Biochemist: What stands out at this site on the Xenorhabdus immunity protein?

Structural biologist: An arginine, in a loop between a helix and a strand. The structures and outcomes here all come from prediction, with no binding measured.

Biochemist: The target sequence is: MSYIKKMIENESIEDTLMYLSLKKSYQTIDLLYVQYRFEAIAEGILLNTYMKLFQERKLIQNGKKVIKGPNWEEPDFIKINKYNID

The starting antibody Fv is: VH: EVQLVESGGGLVQPGGSLRLSCAASGYTLSSYFIHWVRQAPGKGLEWIGGIYSGEGAIIFSPKFKGRFTISADTSKNTAYLQMNSLRAEDTAVYYCAREGKYSGLEYWGQGTLVTVSS VL: DIQMTQSPSSLSASVGDRVTITCRASSSSLEYQYHWYQQKPGKAPKLLIYSATNLQSGVPSRFSGSRSGTDFTLTISSLQPEDFATYYCQQTNVITQLSTFGQGTKVEIK

Modelled complex:
């Protein structure tokens, strides 16, 4: 998916995680960050942001799935359809 | 104003069943986690489980899994605790409580007493 | 798996005293949140501190929370007559959603 590379490169880690975590495992997202934005991995920023989203109730775990938490907010890049995602 | 009101407590024999209700007002039940917490007479607080009905998430303390069931009816803005195979040690005041913005339990009901006795 | 020890179980103090209650986890993790509650006899618990350090709205500023590693502390800087109560810490795992209360600390008048 070509838009995922651009999203990881250009959007905040928080907003990217609020979108991608609903669709992909953390392991998959980690691998994508290794490939497209390695500084987020090297500095531990990706994992810390991921855990912060759970602490803030923006994401929650339901069984094997990550779902929207009570405080989840739609990222602006989705609201304006920046990447033409259906 | 957020309010939670528990009901359905009472005297029940060992082995019996009882359903507690938590009627919520001042907010939409499906928008927040709501939890059940009990307190035996003279004892501390004990977490039972919680439900986030907007996304269908239900979590139990391992101690109560299998005997207790948590559910919600969004049309009545009410959460439920179904308790089966009750024992004397289940005698307690049962509270429902709603999370605030984070996982802290900001709003509490008054509690409802369940007594399990022959 | 995670054990949490609240101490002391009880304490006696005078009005004006500084009171400290500690909740210690057996390990630390980013997945845990910690909260403090006050409970008076015959009443539901009341949230005082959420996420270890944040004062809940409407709670007097003499209450504060702090964290050092696995040690979570509730402090009452100058005890007031209305502060004689039982205090509980709570640990919540925000990933598994599992939660545990400490056994409580009864603060009594000396």
């Amino acid at each position: 998916m070509s838009y995922i590379k651009k999203m990881i490169e250009n959007e905040s880690i928080e907003d990217t995680l609020m979108y991608l975590s609903l669709k992909k495992s953390y392991q998959t997202i980690d691998l994508l960050y290794v490939q497209y934005r390695f500084e987020a991995i090297a500095e531990g920023i990706l994992l810390n942001t991921y855990m912060k989203l759970f602490q803030e109730r923006k994401l929650i775990q339901n069984g094997k799935k990550v779902i929207k938490g009570p405080n989840w907010e739609e990222p602006d890049f989705i609201k304006i359809n920046k990447y033409n995602i259906d | 104003e957020v309010q939670l009101v528990e009901s359905g407590g009472g005297l029940v024999q060992p082995g019996g069943s009882l359903r507690l209700s938590c009627a919520a007002s001042g907010y939409t039940l499906s928008s927040y986690f709501i939890h059940w917490v009990r307190q035996a007479p003279g004892k501390g607080l004990e977490w039972i489980g919680g439900i986030y009905s907007g996304e269908g998430a239900i979590i139990f303390s391992p101690k109560f899994k299998g005997r207790f069931t948590i559910s919600a009816d969004t049309s009545k803005n009410t959460a439920y605790l179904q308790m089966n195979s009750l024992r004397a040690e289940d005698t307690a005041v049962y509270y429902c409580a709603r999370e605030g913005k984070y996982s802290g339990l900001e709003y509490w009901g008054q509690g409802t007493l369940v007594t399990v006795s022959s | 798996d995670i054990q949490m020890t609240q101490s002391p179980s009880s304490l006696s103090a005078s009005v004006g005293d500084r009171v400290t209650i500690t909740c210690r986890a057996s390990s630390s993790s980013l997945e845990y949140q910690y909260h403090w509650y006050q409970q008076k006899p015959g009443k539901a618990p009341k949230l005082l501190i959420y996420s270890a350090t944040n004062l809940q709205s409407g709670v007097p500023s003499r209450f504060s929370g702090s964290r050092s590693g696995t040690d979570f502390t509730l402090t009452i800087s100058s005890l007031q007559p209305e502060d004689f109560a039982t205090y509980y810490c709570q640990q919540t795992n925000v990933i598994t959603q599992l939660s545990t209360f400490g056994q409580g600390t009864k603060v009594e008048i000396k």

Structural biologist: Numbering is sequential along each chain. Antibody residues carry HC or LC, for heavy or light chain, and bare residues are the target's. That arginine is R57. The HC loops mainly face it and the stretch from I60 to N71, while the LC loops cover helical M51, F54 and Q55. Each round is compared with the parent, the best design so far.

Biochemist: Tighter or looser predicted binding after HC E99G?

Structural biologist: Much looser, so the parent stays. In CDR-H3, HC E99 forms a salt bridge with R57, whereas glycine makes no steady contact. LC I95 gains a backbone hydrogen bond and contact with Q61, but that apparently cannot make up for losing the arginine's charge partner.

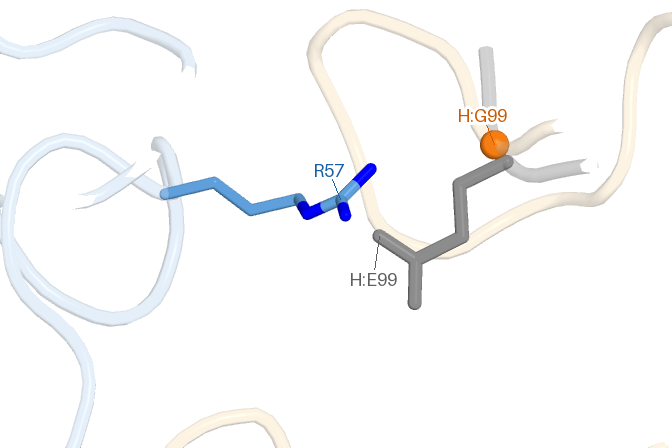
HC E99G beside R57, with the old side chain gray, the new one orange and target residues blue. Only one of the repeated predictions is pictured each time, with dashes for its possible hydrogen bonds; only those that persist from model to model count as bonds in the text.

Biochemist: Weaker or stronger: the binder with HC Y52E?

Structural biologist: Far weaker in the prediction, and we drop it. The CDR-H2 tyrosine lies against I60, G69 and P70. The glutamate cannot be placed reliably, so its contacts are uncertain, but a charge probably suits that largely nonpolar patch poorly.

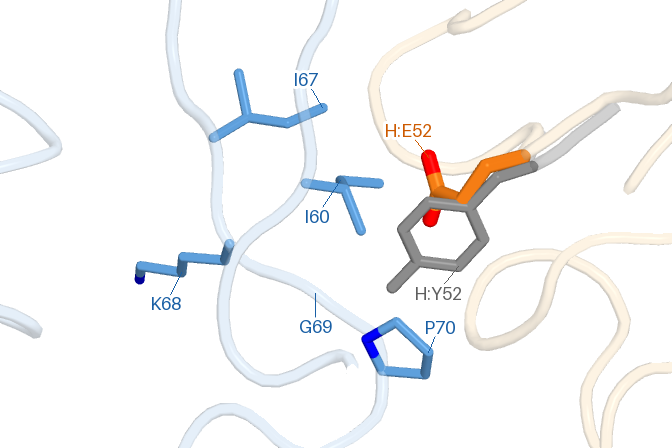
HC Y52E with I60, G69, P70 and neighbouring target residues.

Biochemist: If the binder carried LC L30M and LC I95F, would binding get stronger?

Structural biologist: No, modelled binding stays about the same, and the parent stands. The CDR-L1 methionine keeps leucine's contact with M51 and its backbone hydrogen bond to Q55. The CDR-L3 phenylalanine meets M51 and F54, as isoleucine does. Together, these hydrophobic swaps seem simply to do the same job.

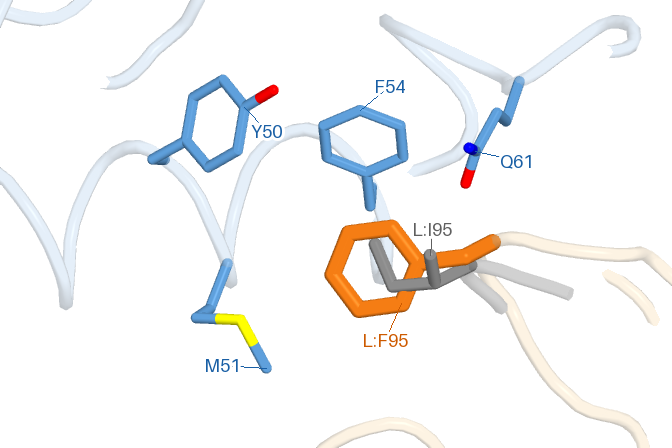
LC I95F with Y50, M51, F54 and Q61.

Biochemist: LC Y32F: keep or toss, binding-wise?

Structural biologist: Either, since predicted binding hardly moves; we stay with tyrosine. Both rings only graze Q55 from CDR-L1, so the hydroxyl probably contributes little.

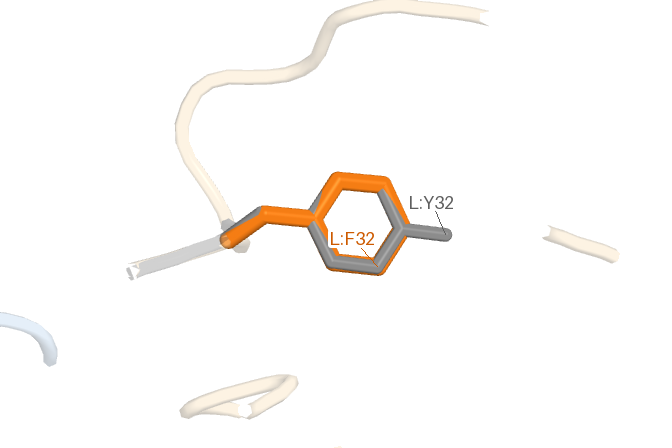
LC Y32F, with no target residue near enough to be drawn.

Biochemist: Tighter or looser after HC A57F?

Structural biologist: Tighter, by prediction, making this the new parent. Like alanine, the CDR-H2 phenylalanine touches N62, but it may cover more of the strand. Elsewhere, LC Y32's backbone and LC Q33 gain hydrogen bonds to Q55, and LC I95 reaches Q61, while HC Y52 loses I60. The benefit may therefore be spread across the interface.

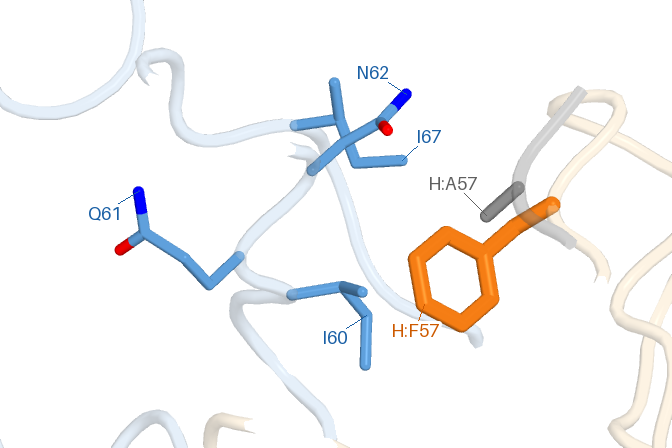
HC A57F with I60, Q61, N62 and I67.

Biochemist: Weaker or stronger with HC S103P and LC Q33L?

Structural biologist: Predicted stronger, and both are carried forward. In CDR-H3, serine only brushes R57, whereas proline rests against it and may stiffen the loop. In CDR-L1, leucine stays against Q55 but gives up glutamine's hydrogen bonds. LC Y32's bond to Q55 goes too, and HC Y52 regains I60. Close fit may matter more here than those bonds, though neither mutation can be credited alone.

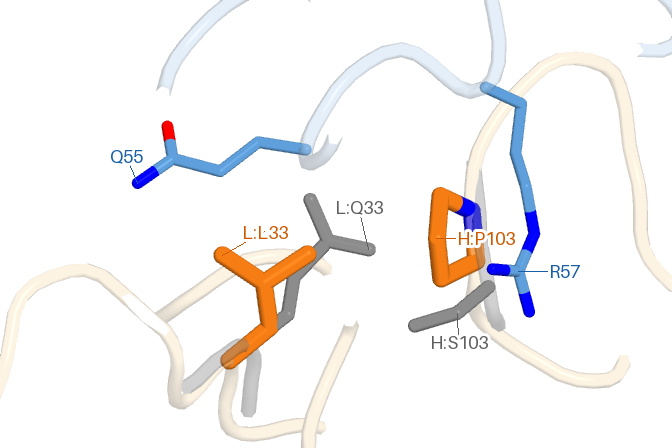
LC Q33L and HC S103P with Q55 and R57.

Biochemist: If it carried HC F33I, would binding strengthen?

Structural biologist: No, it is expected to stay about level, so phenylalanine remains. That CDR-H1 ring contacts R57, I60 and P70. Isoleucine holds R57 and I60 but loses P70, while LC Q97 gains a hydrogen bond to the Q61 backbone. A ring appears optional here.

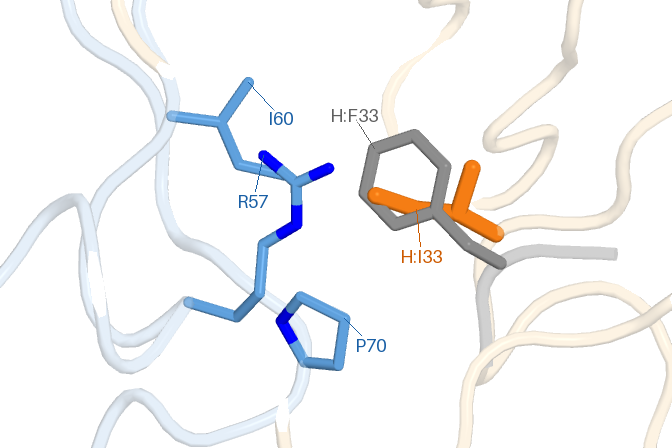
HC F33I with R57, I60 and P70.

Biochemist: HC F33Q with HC K101N: keep or toss?

Structural biologist: Toss; predicted binding worsens sharply. Glutamine loses P70 and barely reaches R57 and I60, while the CDR-H3 asparagine preserves lysine's backbone hydrogen bond to N71. HC Y52 trades P70 for I67, and LC I95 loses Q61, though LC Q97 bonds to its backbone. A polar amide may be unwelcome beside I60, but losing the lysine could also be responsible.

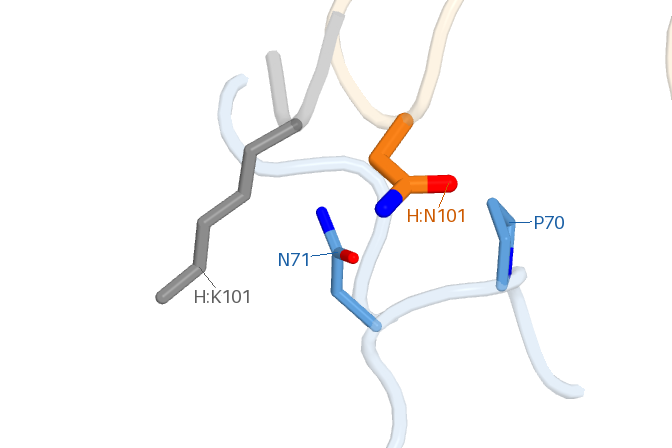
HC K101N with P70 and N71.

Biochemist: Tighter or looser after LC V94I?

Structural biologist: Looser in the model, so we retain valine. Both sit against F54 and Q55 from CDR-L3, and the contacts don't explain the drop. Perhaps the extra carbon crowds the helix.

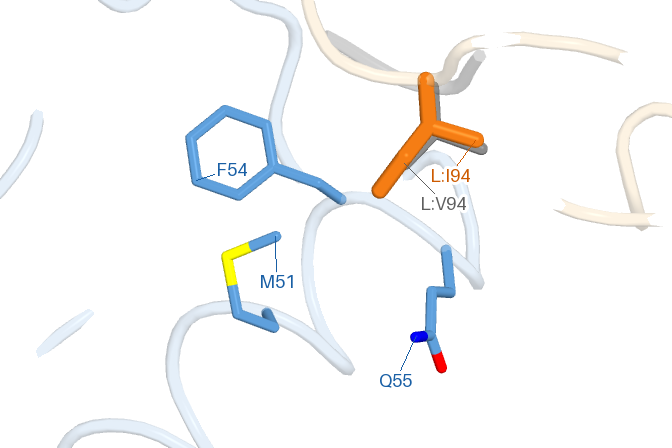
LC V94I with M51, F54 and Q55.

Biochemist: Weaker or stronger with LC E31R?

Structural biologist: Neither, as computed, and the parent is unchanged. Either residue only skims M51 from CDR-L1, and HC K101 gains some contact with N71. Tolerating a charge reversal suggests this position is peripheral.

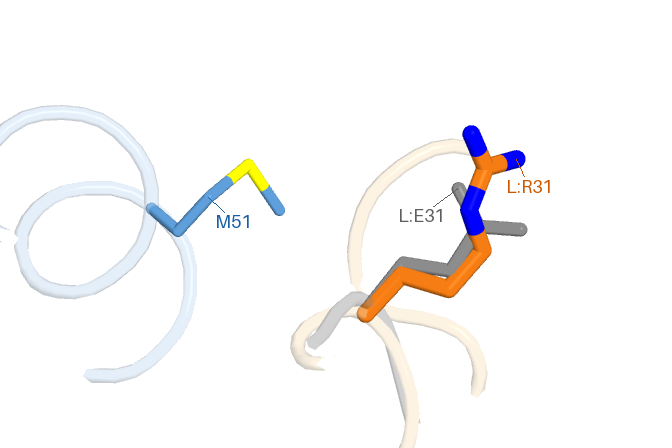
LC E31R near M51.

Biochemist: Would HC Y52F make binding stronger?

Structural biologist: No, the prediction is about the same, so tyrosine stays. Phenylalanine covers I60, G69 and P70 just as tyrosine does. Set beside the glutamate result, this suggests that the ring matters and the hydroxyl is dispensable.

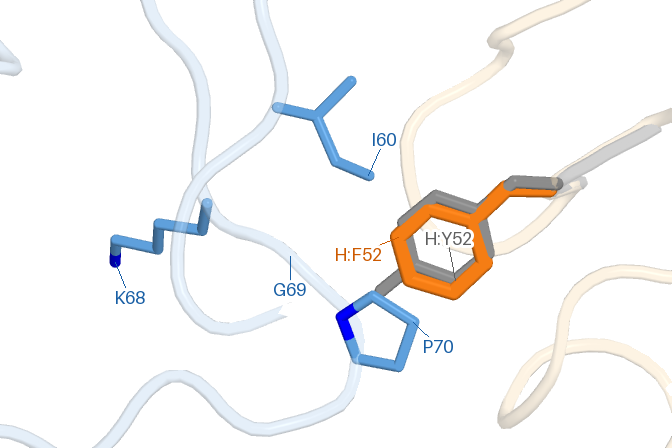
HC Y52F with I60, K68, G69 and P70.

Biochemist: LC Q97N: keep or toss?

Structural biologist: Keep; predicted binding improves, giving a new parent. The shorter CDR-L3 amide retains the hydrogen bond to R57 and adds one to the Q61 backbone. HC E55 also reaches K68, and HC F57 meets I67. Asparagine may bridge loop and strand more neatly, though glutamine makes that Q61 bond in some variants without an overall gain, so the bond alone may not explain it.

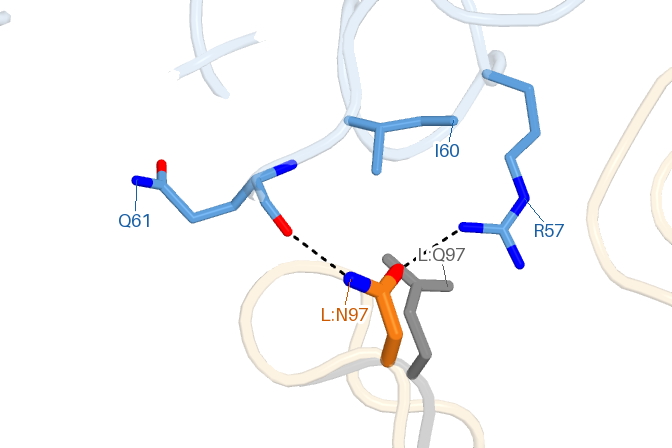
LC Q97N with R57, I60 and Q61.

Biochemist: Tighter or looser after LC L30S?

Structural biologist: Neither, really, in the prediction; leucine stays. Serine gives up contact with L47 and M51 but preserves the backbone hydrogen bond to Q55. That hydrophobic contact seems to add little.

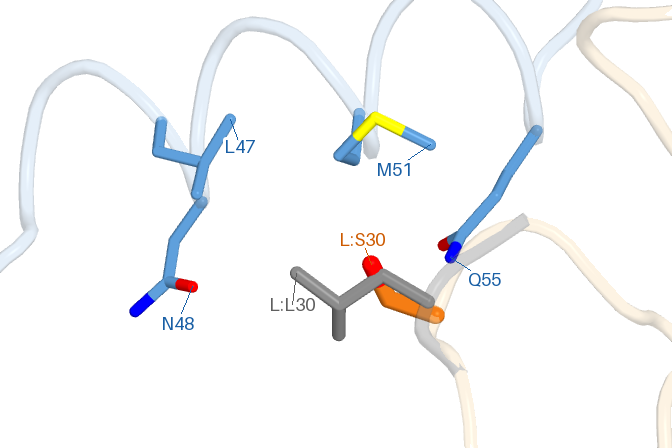
LC L30S with L47, N48, M51 and Q55.

Biochemist: Weaker or stronger with HC S31N?

Structural biologist: Neither is predicted, and we don't adopt it. Both side chains merely brush P70 from CDR-H1, probably too lightly to matter. LC L30 slips off L47 at no evident cost.

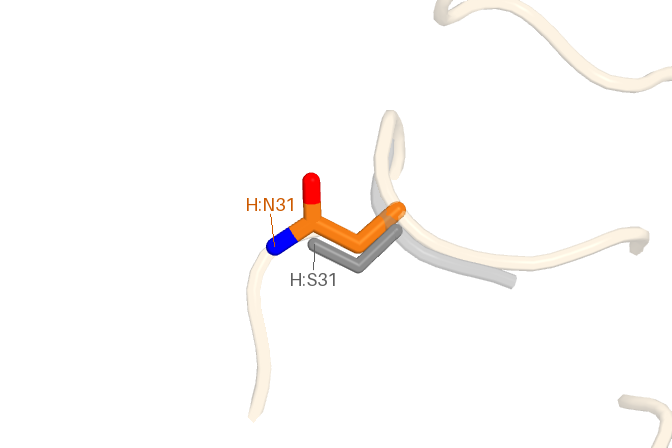
HC S31N, with no target residue within drawing range.

Biochemist: If the binder carried HC F33V, would binding get stronger?

Structural biologist: No, computed binding is again similar, so the parent holds. Valine only grazes R57, I60 and P70, where phenylalanine fits closely, and LC I95 loses Q61. Thinner contact here is thus tolerated, hinting that the glutamine double mutant suffers from polarity or from its other mutation.

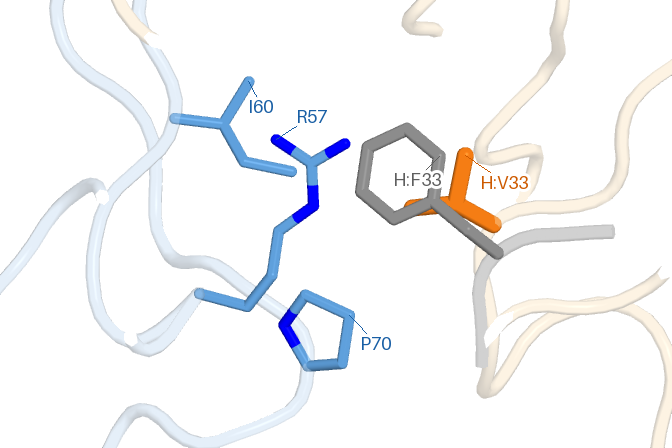
HC F33V with R57, I60 and P70.

Biochemist: Which design comes out best overall?

Structural biologist: The one with HC A57F, HC S103P, LC Q33L and LC Q97N. It is predicted to bind far better than the start, with a confidently modelled interface.

Its sequence is: VH: EVQLVESGGGLVQPGGSLRLSCAASGYTLSSYFIHWVRQAPGKGLEWIGGIYSGEGFIIFSPKFKGRFTISADTSKNTAYLQMNSLRAEDTAVYYCAREGKYPGLEYWGQGTLVTVSS VL: DIQMTQSPSSLSASVGDRVTITCRASSSSLEYLYHWYQQKPGKAPKLLIYSATNLQSGVPSRFSGSRSGTDFTLTISSLQPEDFATYYCQQTNVITNLSTFGQGTKVEIK

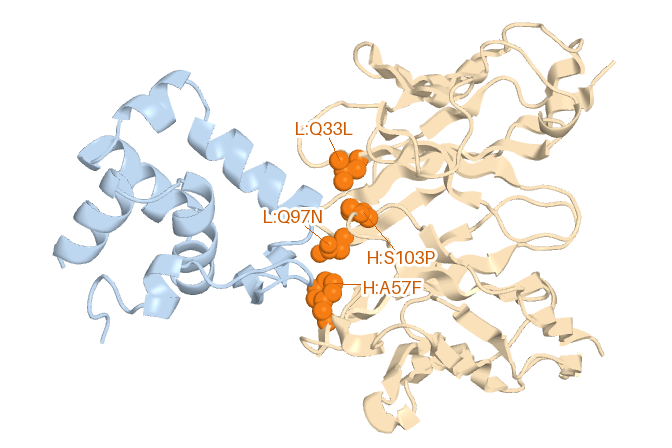
The final complex, with the target pale blue, the binder pale orange and side chains that differ from the start as orange spheres.

Biochemist: So what does this target want from a binder?

Structural biologist: The predictions favor surrounding R57 with an acid at HC 99 and a short amide at LC 97 that also reaches the Q61 backbone. Proline at HC 103 helps as a pair with leucine at LC 33, which lies against Q55. They favor an aromatic ring at HC 52 over I60, G69 and P70, phenylalanine at HC 57 along the strand, and valine at LC 94 against F54 and Q55. Nonpolar side chains of several sizes serve at HC 33, while HC 31 and LC 30 to 32 tolerate the changes tried. They argue against removing the salt bridge, putting an acid at HC 52, enlarging LC 94 to isoleucine, or combining HC F33Q with HC K101N.